A minibinder for a Rhodococcus HIT domain protein

A phenylalanine on one strand of the target, a HIT domain-containing protein from Rhodococcus, lay against two binder leucines in a largely hydrophobic site. Around it were a cluster of histidines, a polar loop and the target's N-terminal segment.

Target sequence: MTGEIELPGDFLHASDRVVAFHLPEQSIDGLVLRGHSMVSPIRHTPNFGTLTDVEAAEVGQTVTAVSRTLTRLGAEYVYVAAIGHSHRHLHVHVIPRWPGVDASVEWFGVRDEPGPHRVDRLGAESFAAEMKGLMPA

Starting binder, 64 residues: RRYYLVLIEDKESNEFFVLGIFATLEETERFLREYLKENSDLDPDQYEISVFHNGKRWIVPIPN

Co-folded model of the target and the binder:
Amino acid sequence: MTGEIELPGDFLHASDRVVAFHLPEQSIDGLVLRGHSMVSPIRHTPNFGTLTDVEAAEVGQTVTAVSRTLTRLGAEYVYVAAIGHSHRHLHVHVIPRWPGVDASVEWFGVRDEPGPHRVDRLGAESFAAEMKGLMPA
Amino acid sequence: RRYYLVLIEDKESNEFFVLGIFATLEETERFLREYLKENSDLDPDQYEISVFHNGKRWIVPIPN
């Protein structure tokens, strides 16, 4: 293995069924929107329609917990999206809209909007640690 | 850390996708061998595959 780049913080949540984690920095510029997270079942399953009821409940609870954490840290809105039919392991984006983002920037565009909320690896690690401290045990 | 998280990044769209989540290194390595075999045309200039475990990241070589 050729790299020693760390995932920003540990998992925000990890159970027998579901993980949540902060996304790593993008390779193009070494930055990532602070707070941009994913929630994913452990089981390899492609979409919400293939979750068991127990998995669906835990995914929903985990997405809600991440969203509440982001709101407590100052997000004005939190977007939730499951996209990407070409990759058959369900992953749910949880994306904060921080104060000061121009109103014309559309929801998914907030990930790429230049500004103080796009942080490097160390900034992402620090923010993920703040999030984890606020997540339910 | 319990799980090995395998992500792929599409470098053109800057999107990350989950390829799989595994309890052991052995399962992860087996998955990666099969995935790369079945996706032998994957362009390393366009994609990057990483494994995350215990707060560490390994970049998975994609064959040319």

Every structure here, and every gain, loss or unchanged result, was computed rather than measured. Each round placed swaps in the parent sequence, meaning the best design up to that point.

Round 1. The affinity of the Ser13Phe, Leu19Gln and Arg57Gln variant was estimated to be far below that of the starting design. Phe13 reached target Phe108 and Arg111, and Gln19 made a backbone hydrogen bond to target His44. Gln57 moved against target Glu6 and Leu7, giving up arginine's backbone pairing with Ile5 and salt bridge to Glu25. The whole binder shifted, and its Leu7 left target Phe21 and Pro24, which probably outweighed the new contacts.

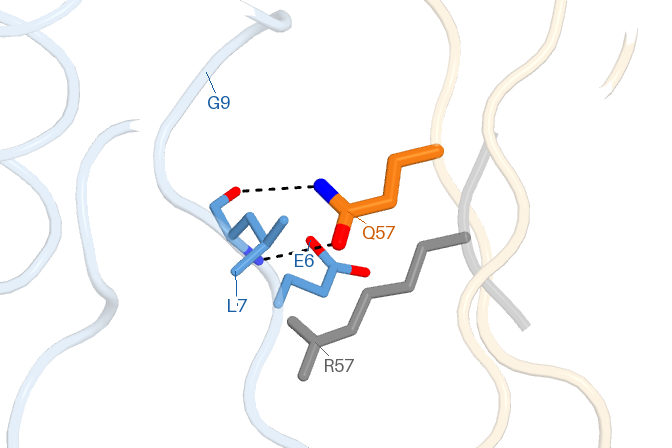
Arg57Gln near target Glu6, Leu7 and Gly9, with the earlier binder laid onto the new pose, the old side chain gray, the new one orange and the target blue. The close-ups each come from a single predicted structure, whose polar contacts are dashed; the discussion ignores those that don't recur across predictions.

Round 2. Glu9Asn, Gly55Gln and Lys56Tyr, placed in the parent sequence, shifted predicted binding unfavorably. Asn9 kept both hydrogen bonds to target Ser27 but lost the packing, while Tyr56 met target Glu4. Gln55 leaned on target Glu6 and no longer paired with the backbone of Leu7. Glycine may have allowed a turn that larger residues could not easily adopt.

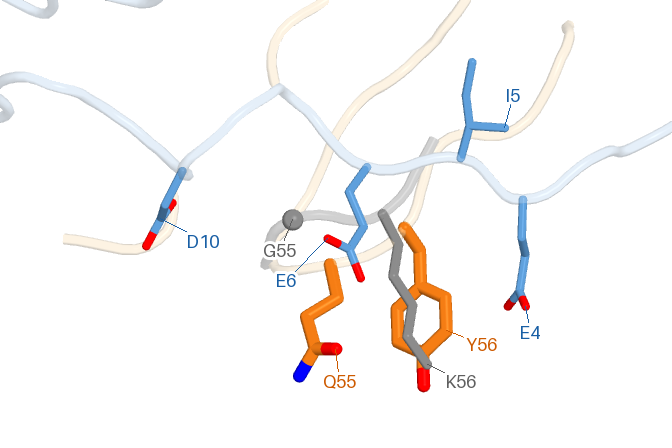
Gly55Gln and Lys56Tyr beside target Glu4, Ile5, Glu6 and Asp10.

Round 3. Carrying Leu7Gln and Glu15Phe, the binder was expected to attach much less firmly. Binder Leu7 had rested on target Phe21 and Pro24, which glutamine only grazed, and a polar amide was probably a poor match for those nonpolar rings. Phe15 found target Ile83, Phe108 and Arg111, but binder Leu5 lost target Phe11, and binder Gly55 lost its backbone pairing.

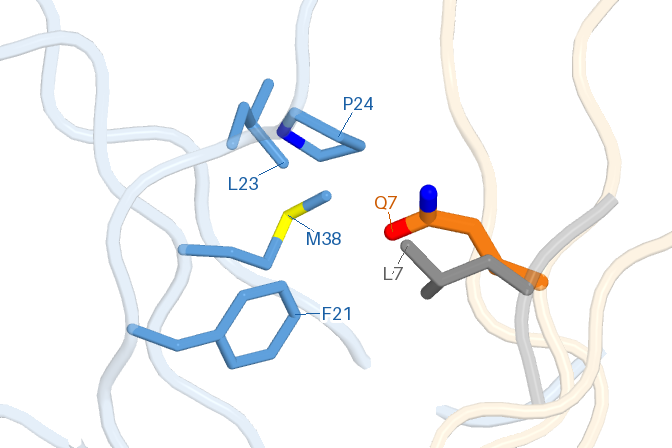
Leu7Gln among target Phe21, Leu23, Pro24 and Met38.

Round 4. Versus the parent sequence, Glu12His with Asn54Arg was predicted to bind better, and both swaps were carried forward. Position 12 had no stable target contact before or after, and Arg54, like the asparagine, only brushed target Asp10. Elsewhere, binder Lys11 reached target Ser27, and binder Asn14 gained a backbone hydrogen bond to target Arg111. A less negative binder may have suited this acidic site, but the swapped residues' own contacts did not explain the gain.

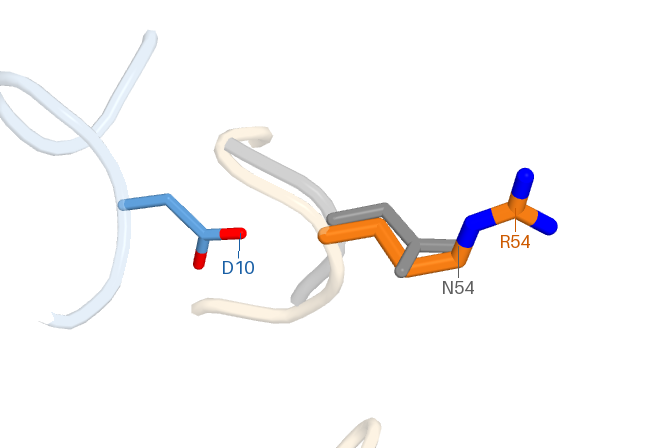
Asn54Arg beside target Asp10.

Round 5. In a word, the prediction for Arg1His, Phe17His and Phe52Tyr was neutral, so the parent sequence stayed. His1 lay on target Phe11 and Ala14, without arginine's salt bridge to Asp16. His17 kept the packing on target His87 and His91 and added a hydrogen bond to His91. Tyr52 added target Glu6 to its neighbors Leu7 and Pro24. These changes may have been small or offsetting.

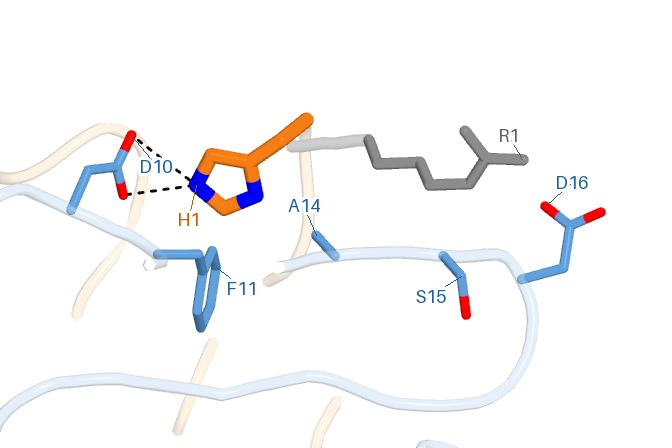
Arg1His with target Asp10, Phe11, Ala14, Ser15 and Asp16.

Round 6. The Asn14Gly, Phe16Tyr and Phe17His variant had an estimated affinity close to the parent's and was set aside. Gly14 retained only the backbone hydrogen bond to target Gln26. Phe16 had spanned target Leu23 through Gln26, whereas tyrosine sat on Pro24 and bonded to the Glu25 backbone. His17 again bonded to target His91 but left His87. New polar contacts, including a salt bridge from binder Glu15 to target Arg111, seemed to balance the lost packing.

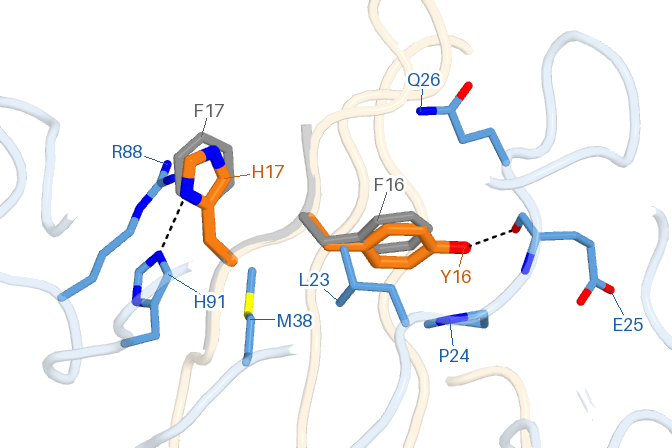
Phe16Tyr and Phe17His with target Leu23 through Gln26, Met38, Arg88 and His91.

Round 7. Introducing Asn14His and Lys56Glu left computed binding where it was, and neither was kept. His14 lost the backbone hydrogen bond to target Gln26 but still lay against that residue and also reached Ile28. Position 56 went from skimming target Glu4 to skimming Glu6, perhaps too loosely for the charge reversal to matter.

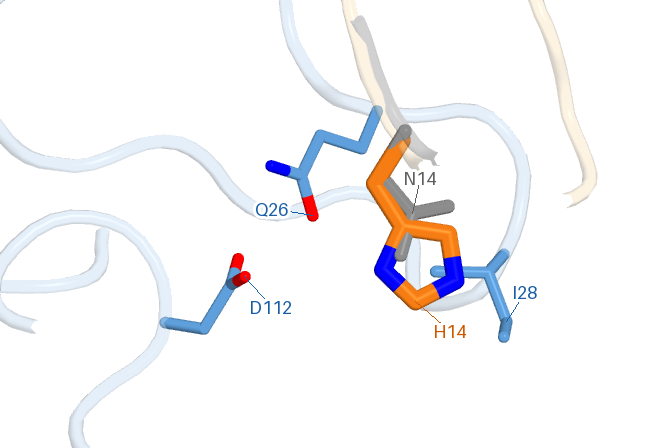
Asn14His near target Gln26, Ile28 and Asp112.

Round 8. With Asn14Lys and Ile21Leu, the binder was expected to hold about as firmly, and the parent sequence stood. Lys14 kept target Gln26 and added Ile28 but lost the bond to Arg111, which formed a salt bridge with binder Glu15. Leu21 stayed on target Ile42 and exchanged His89 for Val19, suggesting that either aliphatic shape suited this patch.

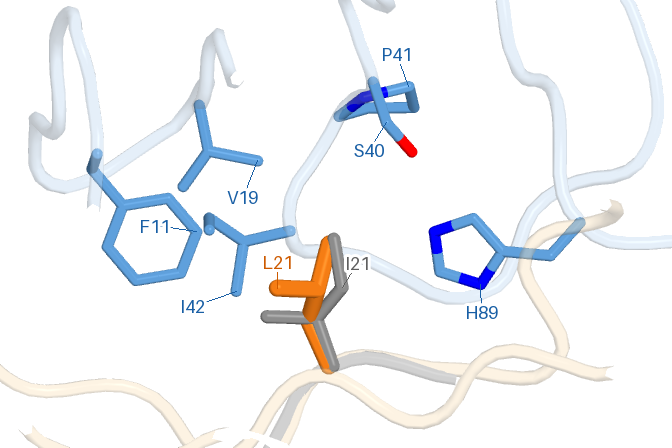
Ile21Leu among target Phe11, Val19, Ser40, Pro41, Ile42 and His89.

Round 9. Against the parent sequence, Asn14Thr, Phe52Ser and Arg57Val bound worse in the model. Ser52 still touched target Leu7 but no longer reached Pro24. Val57 paired with the backbone of target Ile5 and escaped a like charge at Arg121, but lost the Glu25 salt bridge. Thr14 traded its bond to target Gln26 for one to Asp112. The missing ring or salt bridge could each have accounted for the decline.

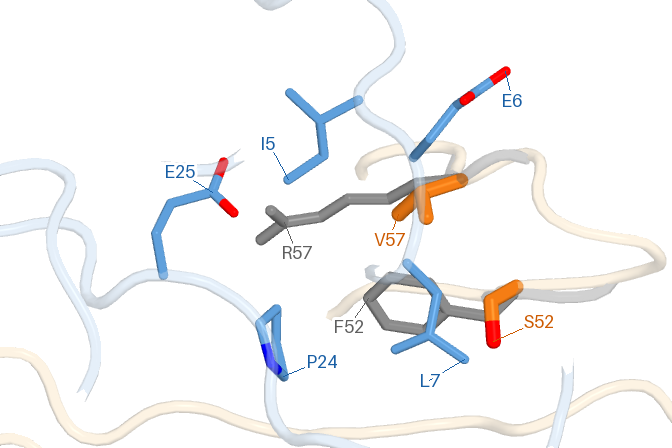
Arg57Val and Phe52Ser with target Ile5, Glu6, Leu7, Pro24 and Glu25.

Round 10. The computed verdict on Tyr3Leu, Glu9Lys and Phe52Arg was far worse. In the parent, Tyr3 had covered target Phe11, Ala14, Val19 and Ile42 and bonded to the Ser15 backbone. Binder Glu9 had bonded to target Ser27, and binder Phe52 had bridged target Leu7 and Pro24. The variant could not be placed reliably, so its contacts were unknown, but disturbing three anchors together was plausibly too much.

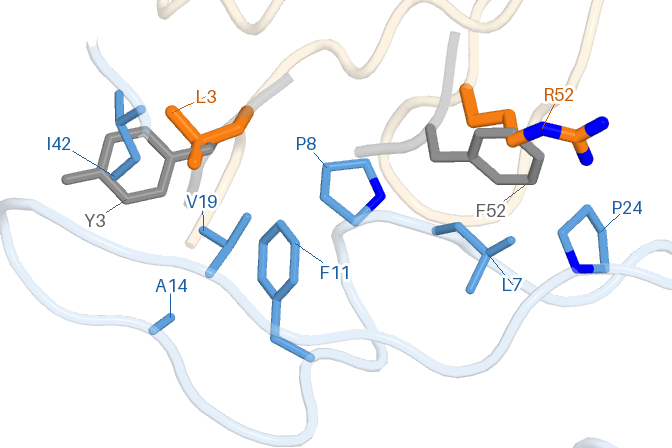
Tyr3Leu and Phe52Arg with target Leu7, Phe11, Ala14, Val19, Pro24 and Ile42.

Round 11. The estimated affinity of the Arg1His, Lys11Leu and Phe16Tyr variant was higher than the parent's, and it became the new parent sequence. His1 lay along target Ala14, Ser15 and Asp16 without the former salt bridge, and Leu11 drew back from target Ser27. Tyr16 again exchanged broad packing for target Pro24 and a hydrogen bond to the Glu25 backbone. Binder Asn14 gained target Ile28 and released Arg111, which paired with binder Glu15. Arg1His and Phe16Tyr had each appeared in neutral combinations, so no single swap could be credited.

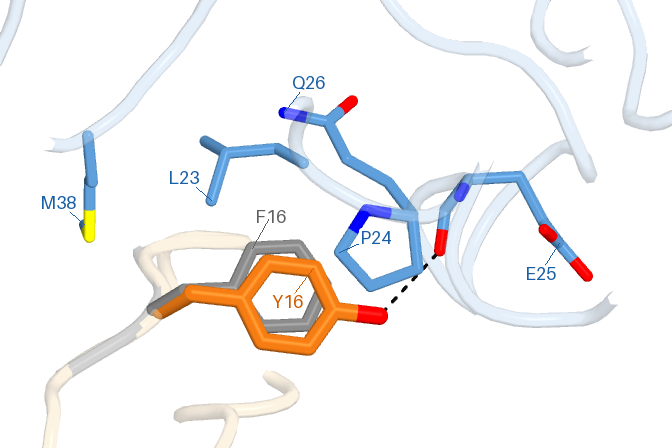
Phe16Tyr beside target Leu23, Pro24, Glu25, Gln26 and Met38.

Round 12. Tyr3Trp, Val18Gln and Arg54Lys, placed in this parent, shifted predicted binding sharply for the worse. Trp3 kept target Phe11 and Ile42 but lost Ala14, Val19 and the Ser15 hydrogen bond. Gln18 bonded to target Ser40 and His89 while abandoning Phe21, and Lys54 lost arginine's slight contact with target Asp10. Binder Leu5, Ile21 and Gly55 also lost contacts, suggesting that extra bulk and polarity unsettled the hydrophobic center.

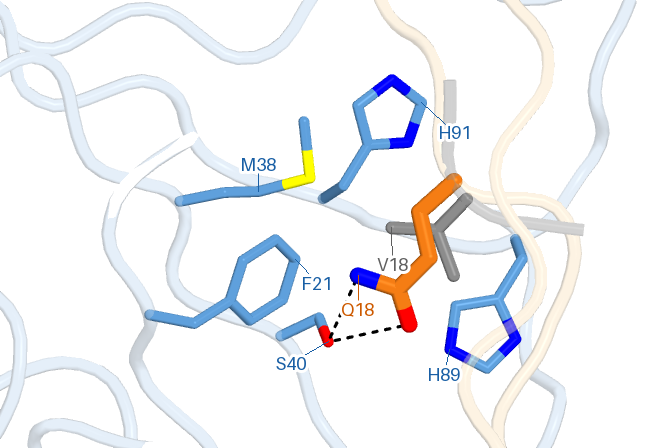
Val18Gln among target Phe21, Met38, Ser40, His89 and His91.

Round 13. Bearing Leu19Ile, Glu48Arg and Gly55Leu, the binder was expected to attach far less firmly. Two marginal positions engaged, with Ile19 against target His87 and Arg48 bonded to target Ser27. However, Gly55 had made backbone hydrogen bonds to target Glu6, Leu7 and Asp10, and leucine replaced them all with packing on Glu6, Gly9 and Asp10. As in round 2, a side chain here appeared to spoil the backbone pairing.

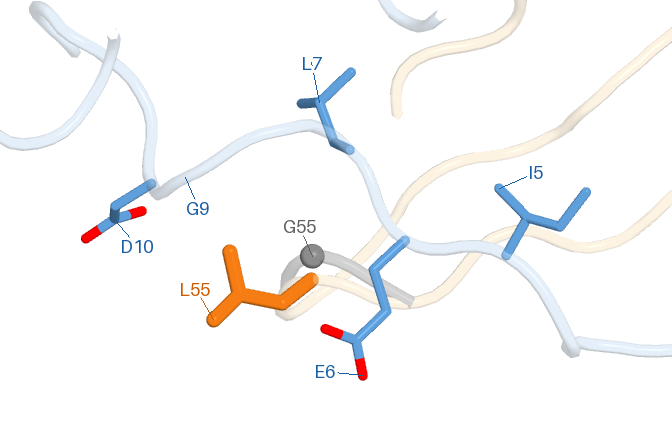
Gly55Leu against target Ile5, Glu6, Leu7, Gly9 and Asp10.

Round 14. Compared with the parent sequence, Ser13Pro with Arg54Ile was predicted to bind much worse. Neither new residue held a target contact, and of the old pair only Arg54 had grazed target Asp10. The losses lay elsewhere, as binder Asn14, Glu15 and Val18 gave up interactions with target Gln26, Arg111 and Phe21, respectively. Proline may have distorted the turn leading into their strand, although the lost positive charge could also have mattered.

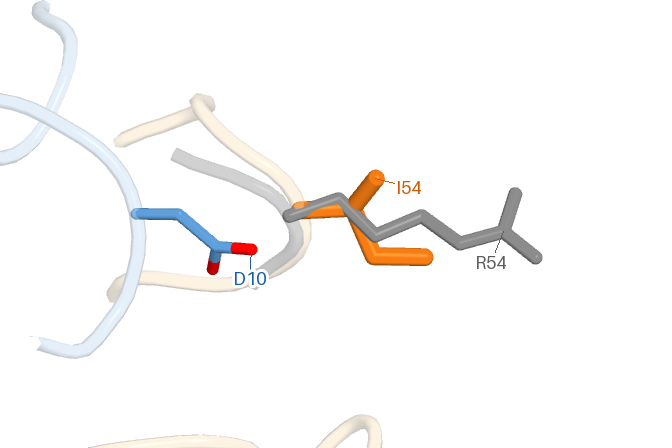
Arg54Ile beside target Asp10.

Round 15. Summed up in a word, the prediction for Phe17His and Phe52Tyr was worse. Both rings kept their packing partners, and His17 added its hydrogen bond to target His91. Yet binder Glu15 lost its salt bridge to target Arg111, and binder Gly55 lost its bonds to target Leu7 and Asp10. The same pair had been neutral alongside Arg1His in round 5, so its cost seemed indirect and dependent on the surrounding sequence.

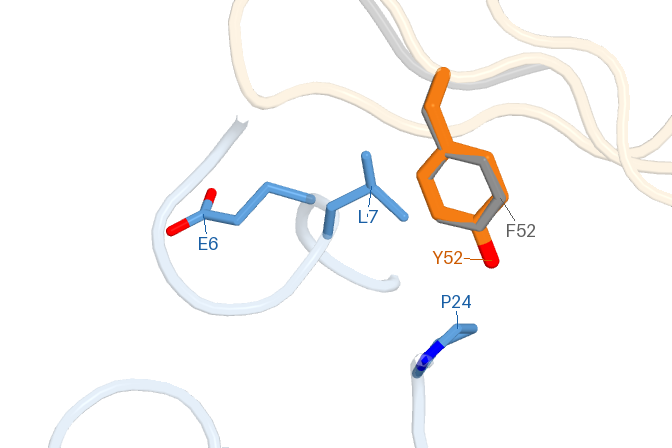
Phe52Tyr with target Glu6, Leu7 and Pro24.

Round 16. The Asn14Gly and Phe52Tyr variant's affinity was estimated to be near that of the parent, which was retained. Gly14 shed the packing on target Gln26 and Ile28 but kept the backbone bond to Gln26, which needed no side chain. Tyr52 stayed on target Glu6 and Leu7 and lost Pro24. Together, these packing losses appeared tolerable.

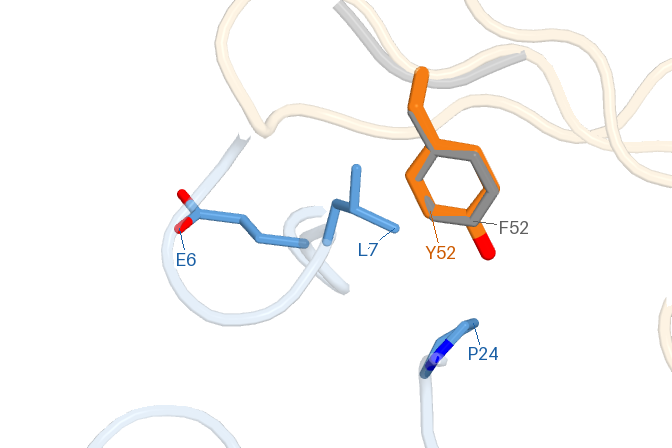
Phe52Tyr beside target Glu6, Leu7 and Pro24.

Round 17. Putting Phe52Tyr and Ile59Val into the parent sequence moved modelled binding unfavorably. Tyr52 kept all of phenylalanine's partners, and Val59 just brushed target Met1 and Thr2, where isoleucine had made no lasting contact. Binder Ser13 gained a backbone bond to target Arg111, and binder Trp58 met target Met1. As in round 15, though, binder Gly55 lost its bonds to target Leu7 and Asp10, a plausible source of the penalty.

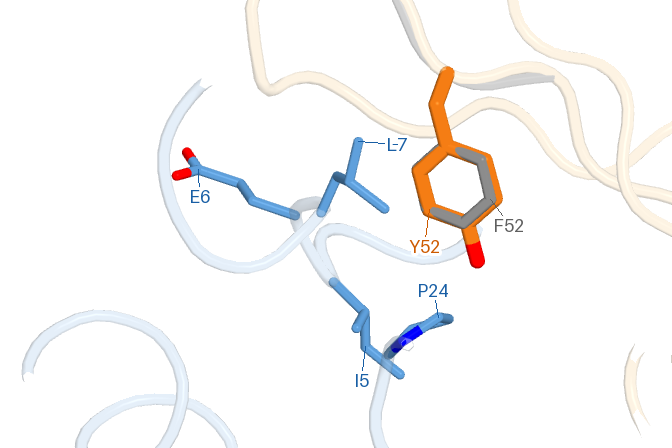
Phe52Tyr near target Ile5, Glu6, Leu7 and Pro24.

The best design overall came from round 11 and carried Arg1His, Lys11Leu, Glu12His, Phe16Tyr and Asn54Arg. It was predicted to bind better than the start, with a confidently modelled interface.

Final sequence: HRYYLVLIEDLHSNEYFVLGIFATLEETERFLREYLKENSDLDPDQYEISVFHRGKRWIVPIPN

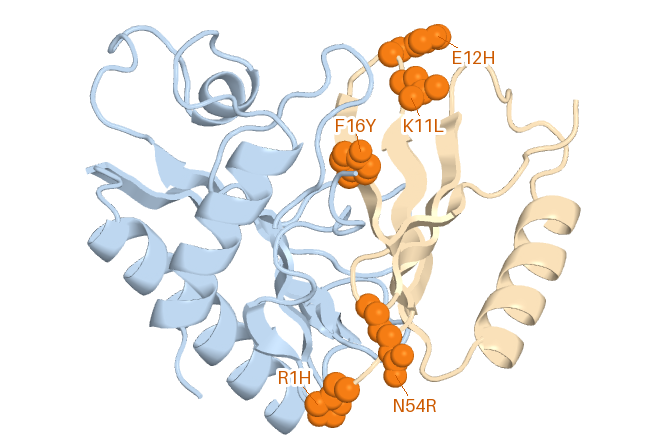
The final complex, with the target pale blue, the binder pale orange and the side chains that differ from the start as orange spheres.

The predictions favored a binder with an intact nonpolar center. That meant tyrosine at position 3, for its ring and its bond to the target Ser15 backbone, and aliphatic residues at 5, 7, 18 and 21 over target Phe11, Phe21, Pro24, Ile42 and His89. Phenylalanine was the safer choice at 17, against target His87 and His91, and at 52, against target Leu7 and Pro24. At the rim, the favored design had Gly55 paired with the target's N-terminal backbone, and Glu9, Glu15 and Tyr16 engaging target Ser27, Arg111 and the Glu25 backbone, respectively. Binder His12 and Arg54 were favored as a group, as were His1, Leu11 and Tyr16, while position 14 accepted glycine, histidine or lysine. Although no swap was tested alone, the predictions argued against polar residues at binder positions 7 and 18, replacing Tyr3, a small or charged residue at 52, proline at 13, and a side chain at 55.